The binder covered a patch of strands and adjoining loops on a ferrous iron transporter FeoA-like domain-containing protein from Bacillota. The strands presented arginines among leucine and aromatic side chains, while the loops supplied prolines, an exposed glutamate and the C-terminal methionine.

Target sequence: MPKKLTEIPVECPCFVQEVRGEGYLRLFDLGFFRDSRVLPLYECAGGGTRVYRVKDTLIALRDADAARIFVEEGM

The binder was an antibody Fv with this starting sequence: VH: QVQLVQSGAEVKKPGASVKVSCKAFGYTFTKSFIHWVRQAPGQGLEWVGWIGARSGKTNYAQKFQGRVTMTRDTSISTAYMELSRLRSDDTAVYYCARQDTLTDYLDIWGQGTMVTVSS VL: DIQMTQSPSSVSASVGDRVTIACRASESVNDDVNWYQQRPGKAPQLLIYAASNLQSGVPSRFSGSGSGTDFTLTINSLQPEDFATYYCQQSYRWDLTFGGGTKLEIK

The two are predicted to dock like this:
Amino acid sequence: MPKKLTEIPVECPCFVQEVRGEGYLRLFDLGFFRDSRVLPLYECAGGGTRVYRVKDTLIALRDADAARIFVEEGM
Amino acid sequence: QVQLVQSGAEVKKPGASVKVSCKAFGYTFTKSFIHWVRQAPGQGLEWVGWIGARSGKTNYAQKFQGRVTMTRDTSISTAYMELSRLRSDDTAVYYCARQDTLTDYLDIWGQGTMVTVSS
Amino acid sequence: DIQMTQSPSSVSASVGDRVTIACRASESVNDDVNWYQQRPGKAPQLLIYAASNLQSGVPSRFSGSGSGTDFTLTINSLQPEDFATYYCQQSYRWDLTFGGGTKLEIK
């Protein structure tokens, strides 16, 4: 069963399986497409947003957006 | 100036445990993973596992699962590797190495710690 | 686990020679292969990352190439200080694996 990206603890790497919902093309453009490697790094101050490493870049996503990204834990 | 400094050589008997330390200098320890890589005499490099310095999350090579424990103390920028139930084929130099969280390579290596297991 | 197969296991060459070392991954690792040099009695040092990028301070006679499964490290105009063992390593998955090493001996 794939997990939502929001369910992955920081410093736990994962691979994108799919992105669901409206606006998925924006998430693809940011690097969240099938088989992309993603690393959650930390939660932003105030909560509700986390920073992720995707390729060589840092991307902040609100939890609502990250919850639309389904991943497989990969180590 | 950026460096990893490891604890000194250890001699152990079979069945014992060993704990090696790796102290980081000159960079933000919590923005890294610390990997442990060992090398038996005359042999190649063997990955043992990593620890995420921020969260303490660990990932161990299957071969060492159940015998290795990696920990860290962020207040002194130090990572540890403990290997239990030692046997003679655990004799090796144990290296710690840094991966910055923004990279996929090991750019800084400790000097190595020789662990000798003999009866 | 991704297997990294390195060849040759050893090579003898003269100062000034061009040497090529090969590394093959058991499945695609994109360009996520690194190369390390280990001089006798010393810790490994990073030479090349992401298949072809020279680490800072590494002489330009070192170069890397490849993508997918087949990778090479090339040393142009071999120098006496290049006597060492060389390792490839994949970082596509975060359970890292190293090649078996190539020992370079200077004639």

All structures and effects on binding described here were computed, and none was tested by experiment. Binder residues carry the prefix H: (heavy chain) or L: (light chain), and target residues have no prefix. Numbering is sequential along each chain.

In the starting model, CDR-H2 lay along the target loop containing Glu11 and Pro13, CDR-H3 met Arg53 and reached Arg37, and the light chain gathered around Arg37 and Phe15. Each variant was built on the best design so far, called the parent, and compared with it.

The H:Thr30His/H:Gly56Lys variant was predicted to leave the binder about as able to bind the target as before. The original residues, in CDR-H1 and CDR-H2 respectively, only grazed Glu11, and neither replacement made a lasting contact. The new lysine therefore did not pair with the glutamate, despite its complementary charge. The starting design remained the parent.

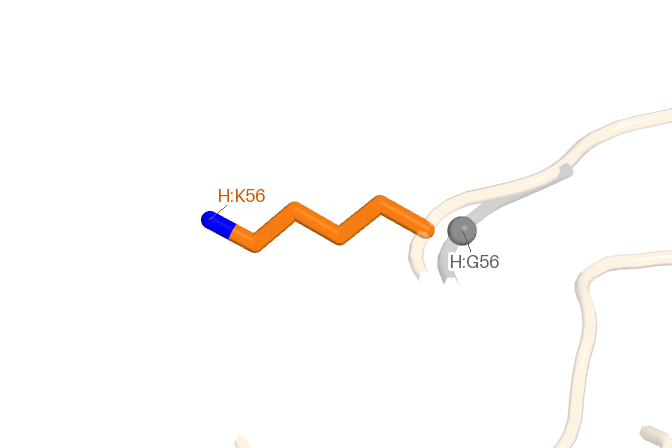
H:Gly56Lys is shown with the old side chain gray and the new one orange; target residues, blue in close-ups, are too distant to appear here. Only one of the repeated predictions is pictured each time, with dashes for its possible hydrogen bonds; only those that persist from model to model count as bonds in the text.

After H:Ala53Leu, the computed affinity for the target was higher. Alanine at this CDR-H2 position had only brushed Glu11, whereas leucine formed a backbone hydrogen bond to it. A leucine side chain cannot hydrogen bond, so its effect was presumably indirect, perhaps through the way the loop settled. This variant became the parent.

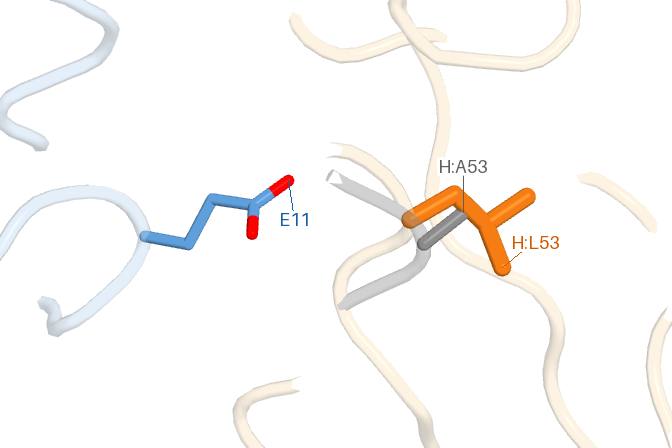
H:Ala53Leu is shown beside target Glu11.

The main finding for H:Asp104Gly was that it greatly weakened the modelled interaction with the target. The CDR-H3 aspartate had formed salt bridges with Arg37 and Arg53, and glycine kept no steady contact. The change removed a negative charge shared by neighbouring positive groups and may also have loosened the loop. It was discarded.

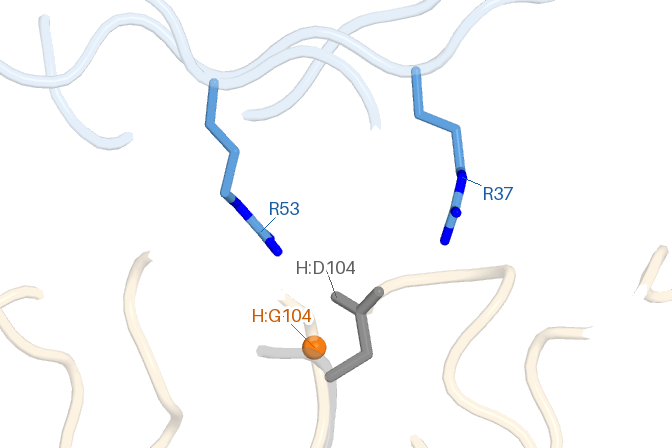
H:Asp104Gly is shown with target Arg37 and Arg53.

With H:Asp104Leu, the predicted association with the target deteriorated sharply. Leucine, which is branched much like aspartate, rested against Arg37 and Arg53 but could not replace the salt bridges. Filling the space was evidently insufficient, which suggested that the arginines needed the carboxylate itself. The parent kept its aspartate.

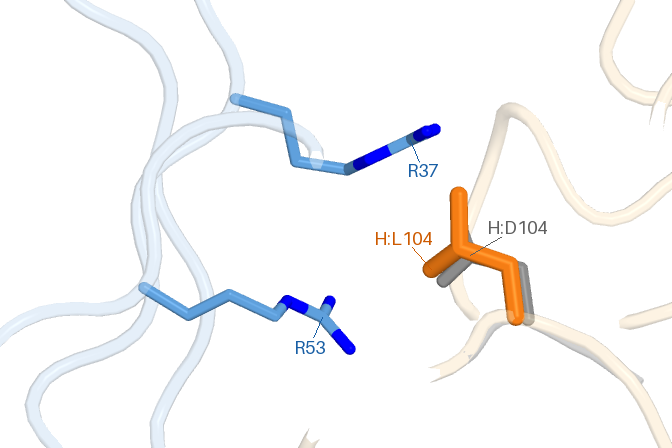
H:Asp104Leu is shown with target Arg37 and Arg53.

Carrying L:Ser91Arg, the modelled complex appeared much less stable than that of the parent. This CDR-L3 position kept its backbone hydrogen bond to Arg37 and gained a salt bridge with Asp56, while L:Trp94 reached Val38 and L:Asp95 reached Met75. However, the new positive charge lay close to Arg37. Repulsion there probably outweighed the added contacts, and the change was dropped.

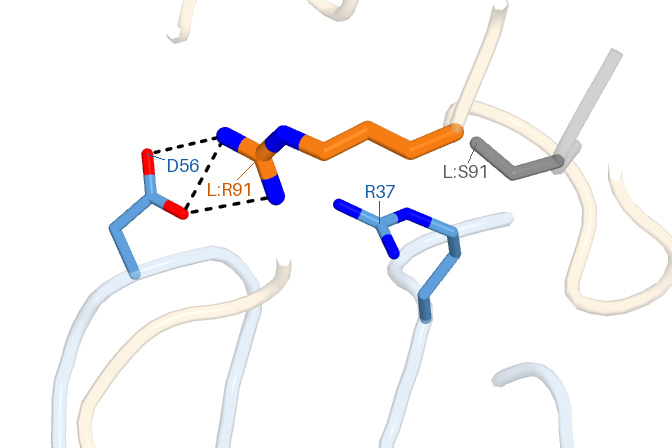
L:Ser91Arg is shown with target Arg37 and Asp56.

Following L:Tyr92Lys, the complex was predicted to be about equally stable. Lysine gave up the tyrosine's packing against Phe15 but preserved the backbone hydrogen bond to Arg37, and L:Asp95, further along CDR-L3, picked up Met75. The ring thus seemed dispensable, and a positive charge was tolerated here, with no close approach to Arg37 seen. The parent was unchanged.

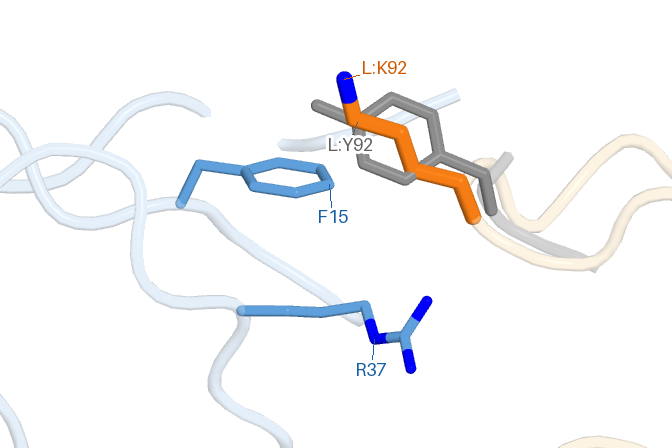
L:Tyr92Lys is shown with target Phe15 and Arg37.

The H:Thr103Ile variant was expected to bind the target about as well as the parent. Both residues made a backbone hydrogen bond from CDR-H3 to Arg53, and L:Asp95 again gained contact with Met75. Isoleucine shares threonine's branched shape but lacks its hydroxyl, which therefore appeared to contribute little. The change was not carried forward.

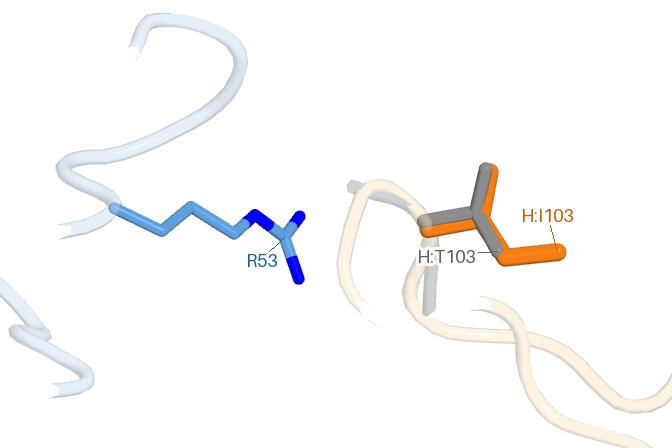
H:Thr103Ile is shown beside target Arg53.

After H:Gly52Ala/H:Arg54Lys, the computed affinity was essentially the same. In CDR-H2, alanine turned a marginal contact with Glu11 into packing. Lysine kept the arginine's backbone hydrogen bond to Glu11 and lay against that residue instead of Tyr42. Elsewhere, the backbone hydrogen bonds from H:Leu53 to Glu11 and from L:Tyr92 to Arg37 disappeared. Gains and losses may have cancelled, and neither change was kept.

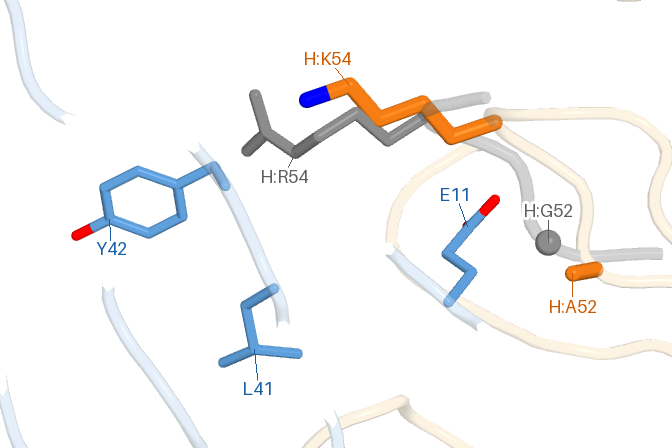
H:Gly52Ala/H:Arg54Lys is shown with target Glu11, Leu41 and Tyr42.

The predicted effect of H:Phe33Arg was to weaken the interaction severely. The CDR-H1 phenylalanine had packed against Glu11 and Leu39. The variant yielded no reliable bound arrangement, so its contacts could not explain the result. Plausibly, a flexible charged side chain was a poor substitute for a flat ring beside the nonpolar Leu39, even with a glutamate nearby. Phenylalanine was retained.

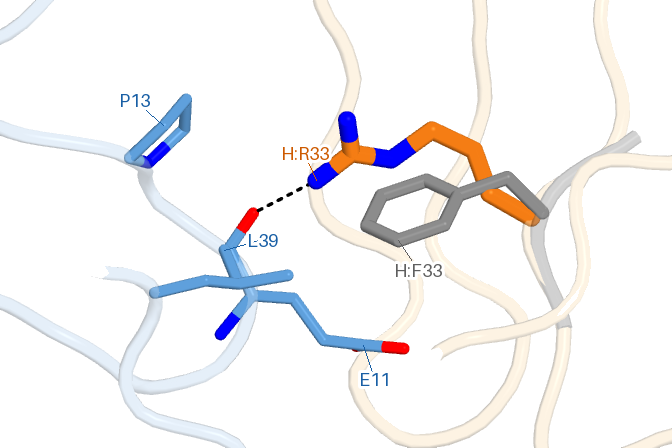
H:Phe33Arg is shown with target Glu11, Pro13 and Leu39.

With H:Lys57Ile/L:Ser91Gln, the modelled association with the target improved. In CDR-H2, lysine had lain against Cys12, whereas isoleucine packed against Pro9 and Glu11, where a compact nonpolar side chain could suit the proline ring and the glutamate's carbon chain. In CDR-L3, glutamine maintained the backbone hydrogen bond to Arg37 without the charge that arginine had brought to this position. The contacts shifted more visibly at the heavy-chain site, but neither change was tested alone, so the gain belonged to the pair. Both entered the parent.

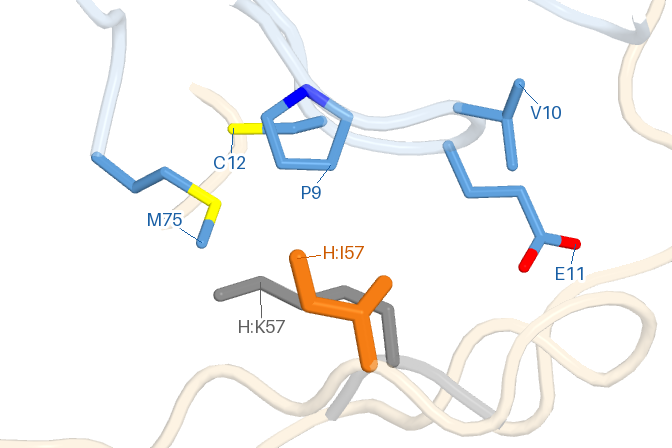
H:Lys57Ile is shown with target Pro9, Val10, Glu11, Cys12 and Met75.

The H:Arg54Met variant was predicted to leave the binder about as able to engage the target as the new parent. Methionine lost the arginine's packing against Glu11 and Tyr42 but held the backbone hydrogen bond to Glu11. Together with the earlier lysine substitution, this suggested that the position worked mainly through its backbone and did not need a positive charge. The parent stood.

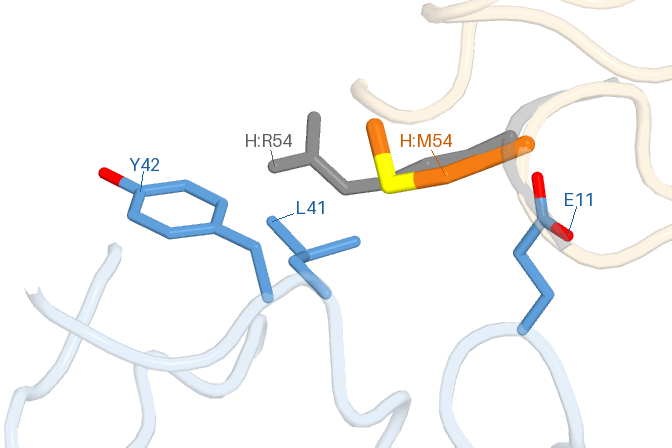
H:Arg54Met is shown with target Glu11, Leu41 and Tyr42.

After H:Leu53Ala, a return to the starting residue, the computed affinity was lower. In this background alanine also made the backbone hydrogen bond to Glu11, so that bond alone could not account for leucine's advantage. The contact that disappeared was in CDR-H3, between H:Leu102 and Leu58. Leucine may have helped support the binding loops, although its own contacts with the target did not show how. H:Leu53 stayed.

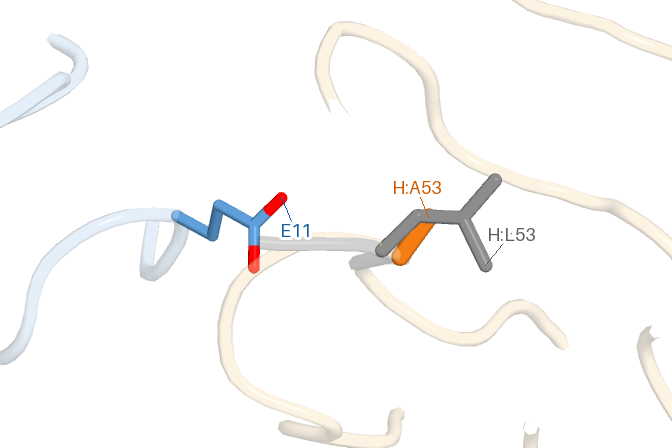
H:Leu53Ala is shown beside target Glu11.

The key result for H:Asp104Thr was a much weaker modelled interaction. Threonine made only glancing contact with Arg37 and Arg53 in place of the salt bridges, and new packing between L:Trp94 and Gly74 did not compensate. A neutral polar residue thus fared poorly, as glycine and leucine had, strengthening the inference that negative charge was required. The change was rejected.

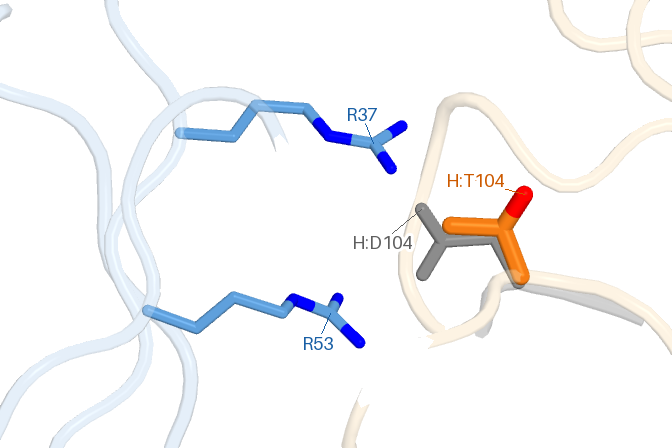
H:Asp104Thr is shown with target Arg37 and Arg53.

With L:Asp32Tyr, the predicted association with the target improved. The CDR-L1 aspartate had formed a salt bridge with Arg37, whereas tyrosine both hydrogen bonded to that arginine and packed against it. L:Trp94 also gained contact with Cys14 and Gly74. Because H:Asp104 already supplied a countercharge, Arg37 may have benefited more from an aromatic surface than from another carboxylate. This variant became the parent.

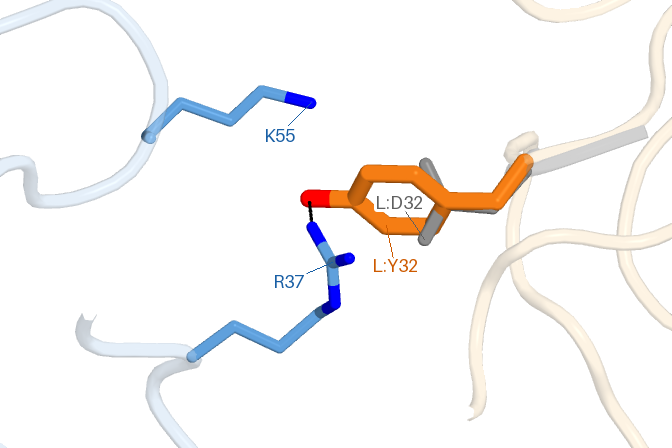
L:Asp32Tyr is shown with target Arg37 and Lys55.

Carrying H:Ser55Phe, the modelled complex appeared far less stable than that of the parent. Phenylalanine kept the backbone hydrogen bond to Glu11 and packed against Val10, Glu11 and Tyr42, but the serine's side-chain hydrogen bond to Glu11 was gone. Its CDR-H2 neighbours suffered too: H:Trp50 lost Pro13, H:Leu53 lost its backbone bond to Glu11, and H:Arg54 stopped packing against Glu11. L:Arg93 gained a salt bridge with Glu72 and a hydrogen bond to the backbone of Glu73, and L:Trp94 reached Leu39. These additions apparently could not offset the missing hydroxyl and the disturbed fit of the loop, and serine was retained.

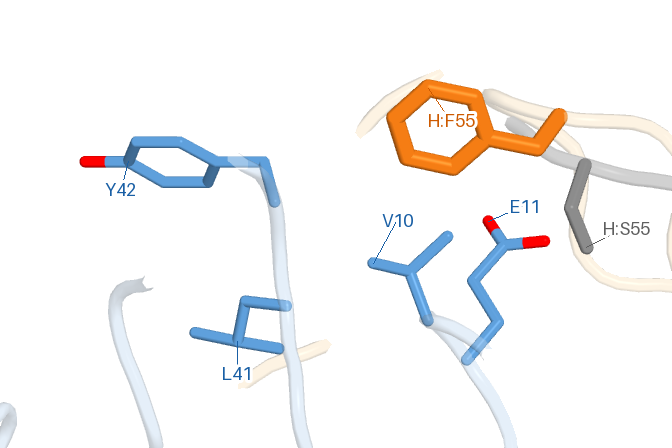
H:Ser55Phe is shown with target Val10, Glu11, Leu41 and Tyr42.

Following H:Ser55Arg/H:Thr103Trp, the complex was computed to be less stable. Arginine packed against Val10 and Glu11 and kept the backbone hydrogen bond, but no salt bridge replaced the serine's side-chain bond to Glu11. H:Arg54 again lost its packing there. In CDR-H3, tryptophan only skimmed Arg53 and lacked the backbone hydrogen bond that threonine and isoleucine had made. Either bulky residue could have been responsible, and neither was kept.

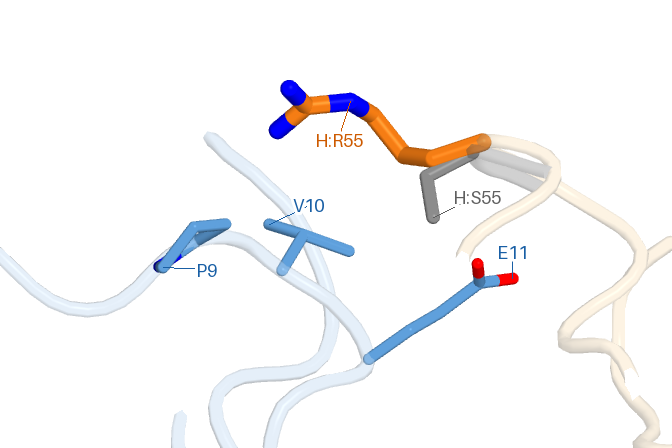
H:Ser55Arg is shown with target Pro9, Val10 and Glu11.

The L:Asp95Asn variant was expected to bind about as well as the parent. The CDR-L3 aspartate had no persistent contact in the parent, whereas asparagine lay against Met75. L:Arg93 also reached Met75, and L:Trp94 gained packing with Leu39 and a backbone-to-backbone hydrogen bond with Gly74. Meanwhile, packing was lost between H:Arg54 and Glu11, H:Ile57 and Met75, and H:Leu102 and Leu58. Contact seemed to shift from the heavy chain to the light chain without net benefit, and the parent was unchanged.

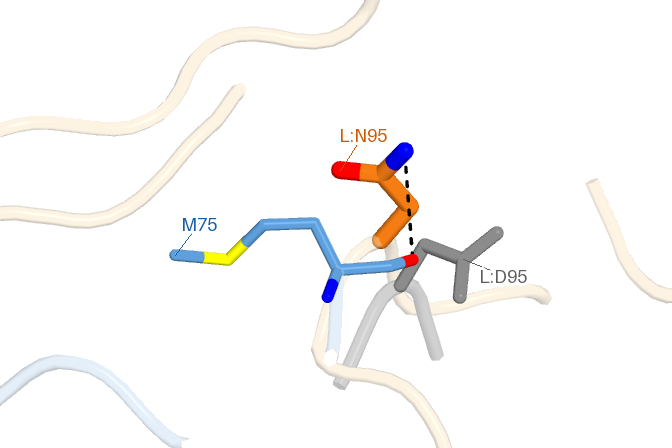
L:Asp95Asn is shown beside target Met75.

After H:Trp50Leu/L:Gln91Tyr, the predicted affinity was lower. The CDR-H2 tryptophan had spanned Pro13 and Met75, while the smaller leucine held neither, and H:Ile57 also lost Met75. Tyrosine preserved the glutamine's backbone hydrogen bond to Arg37, but the hydrogen bonds from L:Tyr32 and L:Tyr92 to that arginine disappeared. Reduced nonpolar packing and crowding around Arg37 were both plausible causes, which this variant could not separate. The pair was discarded.

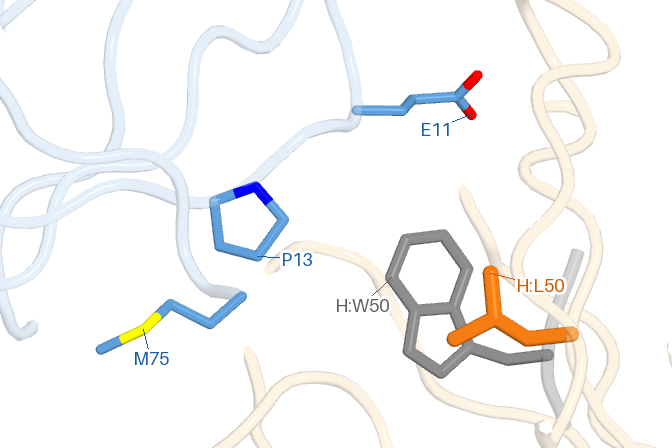
H:Trp50Leu is shown with target Glu11, Pro13 and Met75.

The best design overall carried H:Ala53Leu/H:Lys57Ile/L:Asp32Tyr/L:Ser91Gln. It was predicted to bind far better than the starting design, and its interface was modelled with confidence. That interface also included a salt bridge between L:Asp31 and Lys55, which no variant tested directly.

Final sequence: VH: QVQLVQSGAEVKKPGASVKVSCKAFGYTFTKSFIHWVRQAPGQGLEWVGWIGLRSGITNYAQKFQGRVTMTRDTSISTAYMELSRLRSDDTAVYYCARQDTLTDYLDIWGQGTMVTVSS VL: DIQMTQSPSSVSASVGDRVTIACRASESVNDYVNWYQQRPGKAPQLLIYAASNLQSGVPSRFSGSGSGTDFTLTINSLQPEDFATYYCQQQYRWDLTFGGGTKLEIK

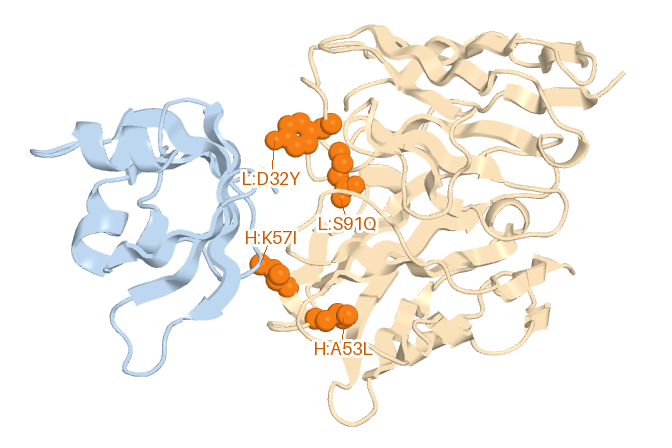
The whole final complex is shown with the target pale blue, the binder pale orange and the side chains that differ from the start as orange spheres.

Taken together, the predictions favored a binder that engaged both the Arg37 and Arg53 patch and the Glu11 loop. At the arginines they called for a carboxylate, supplied by H:Asp104, since every neutral replacement tried was heavily penalized. With that charge in place, Arg37 was better served by the ring and hydroxyl of L:Tyr32 than by another aspartate. Around Glu11 they favored the small hydrogen-bonding side chain of H:Ser55, the aromatic ring of H:Phe33 and the nonpolar bulk of H:Leu53. H:Ile57 and the neutral L:Gln91 were favored as a pair, and the case for the broad ring of H:Trp50 over Pro13 and Met75 likewise rested on a paired change.

H:Arg54, H:Thr103 and L:Tyr92 tolerated replacements that preserved their backbone hydrogen bonds, and the changes at H:Thr30, H:Gly56 and L:Asp95 made little predicted difference. The models disfavored neutralizing H:Asp104, placing a bulky residue at H:55, and introducing arginine at H:33 or beside Arg37 at L:91. New contacts elsewhere did not rescue predicted binding when the charge balance at the arginines or the close fit around Glu11 was disturbed.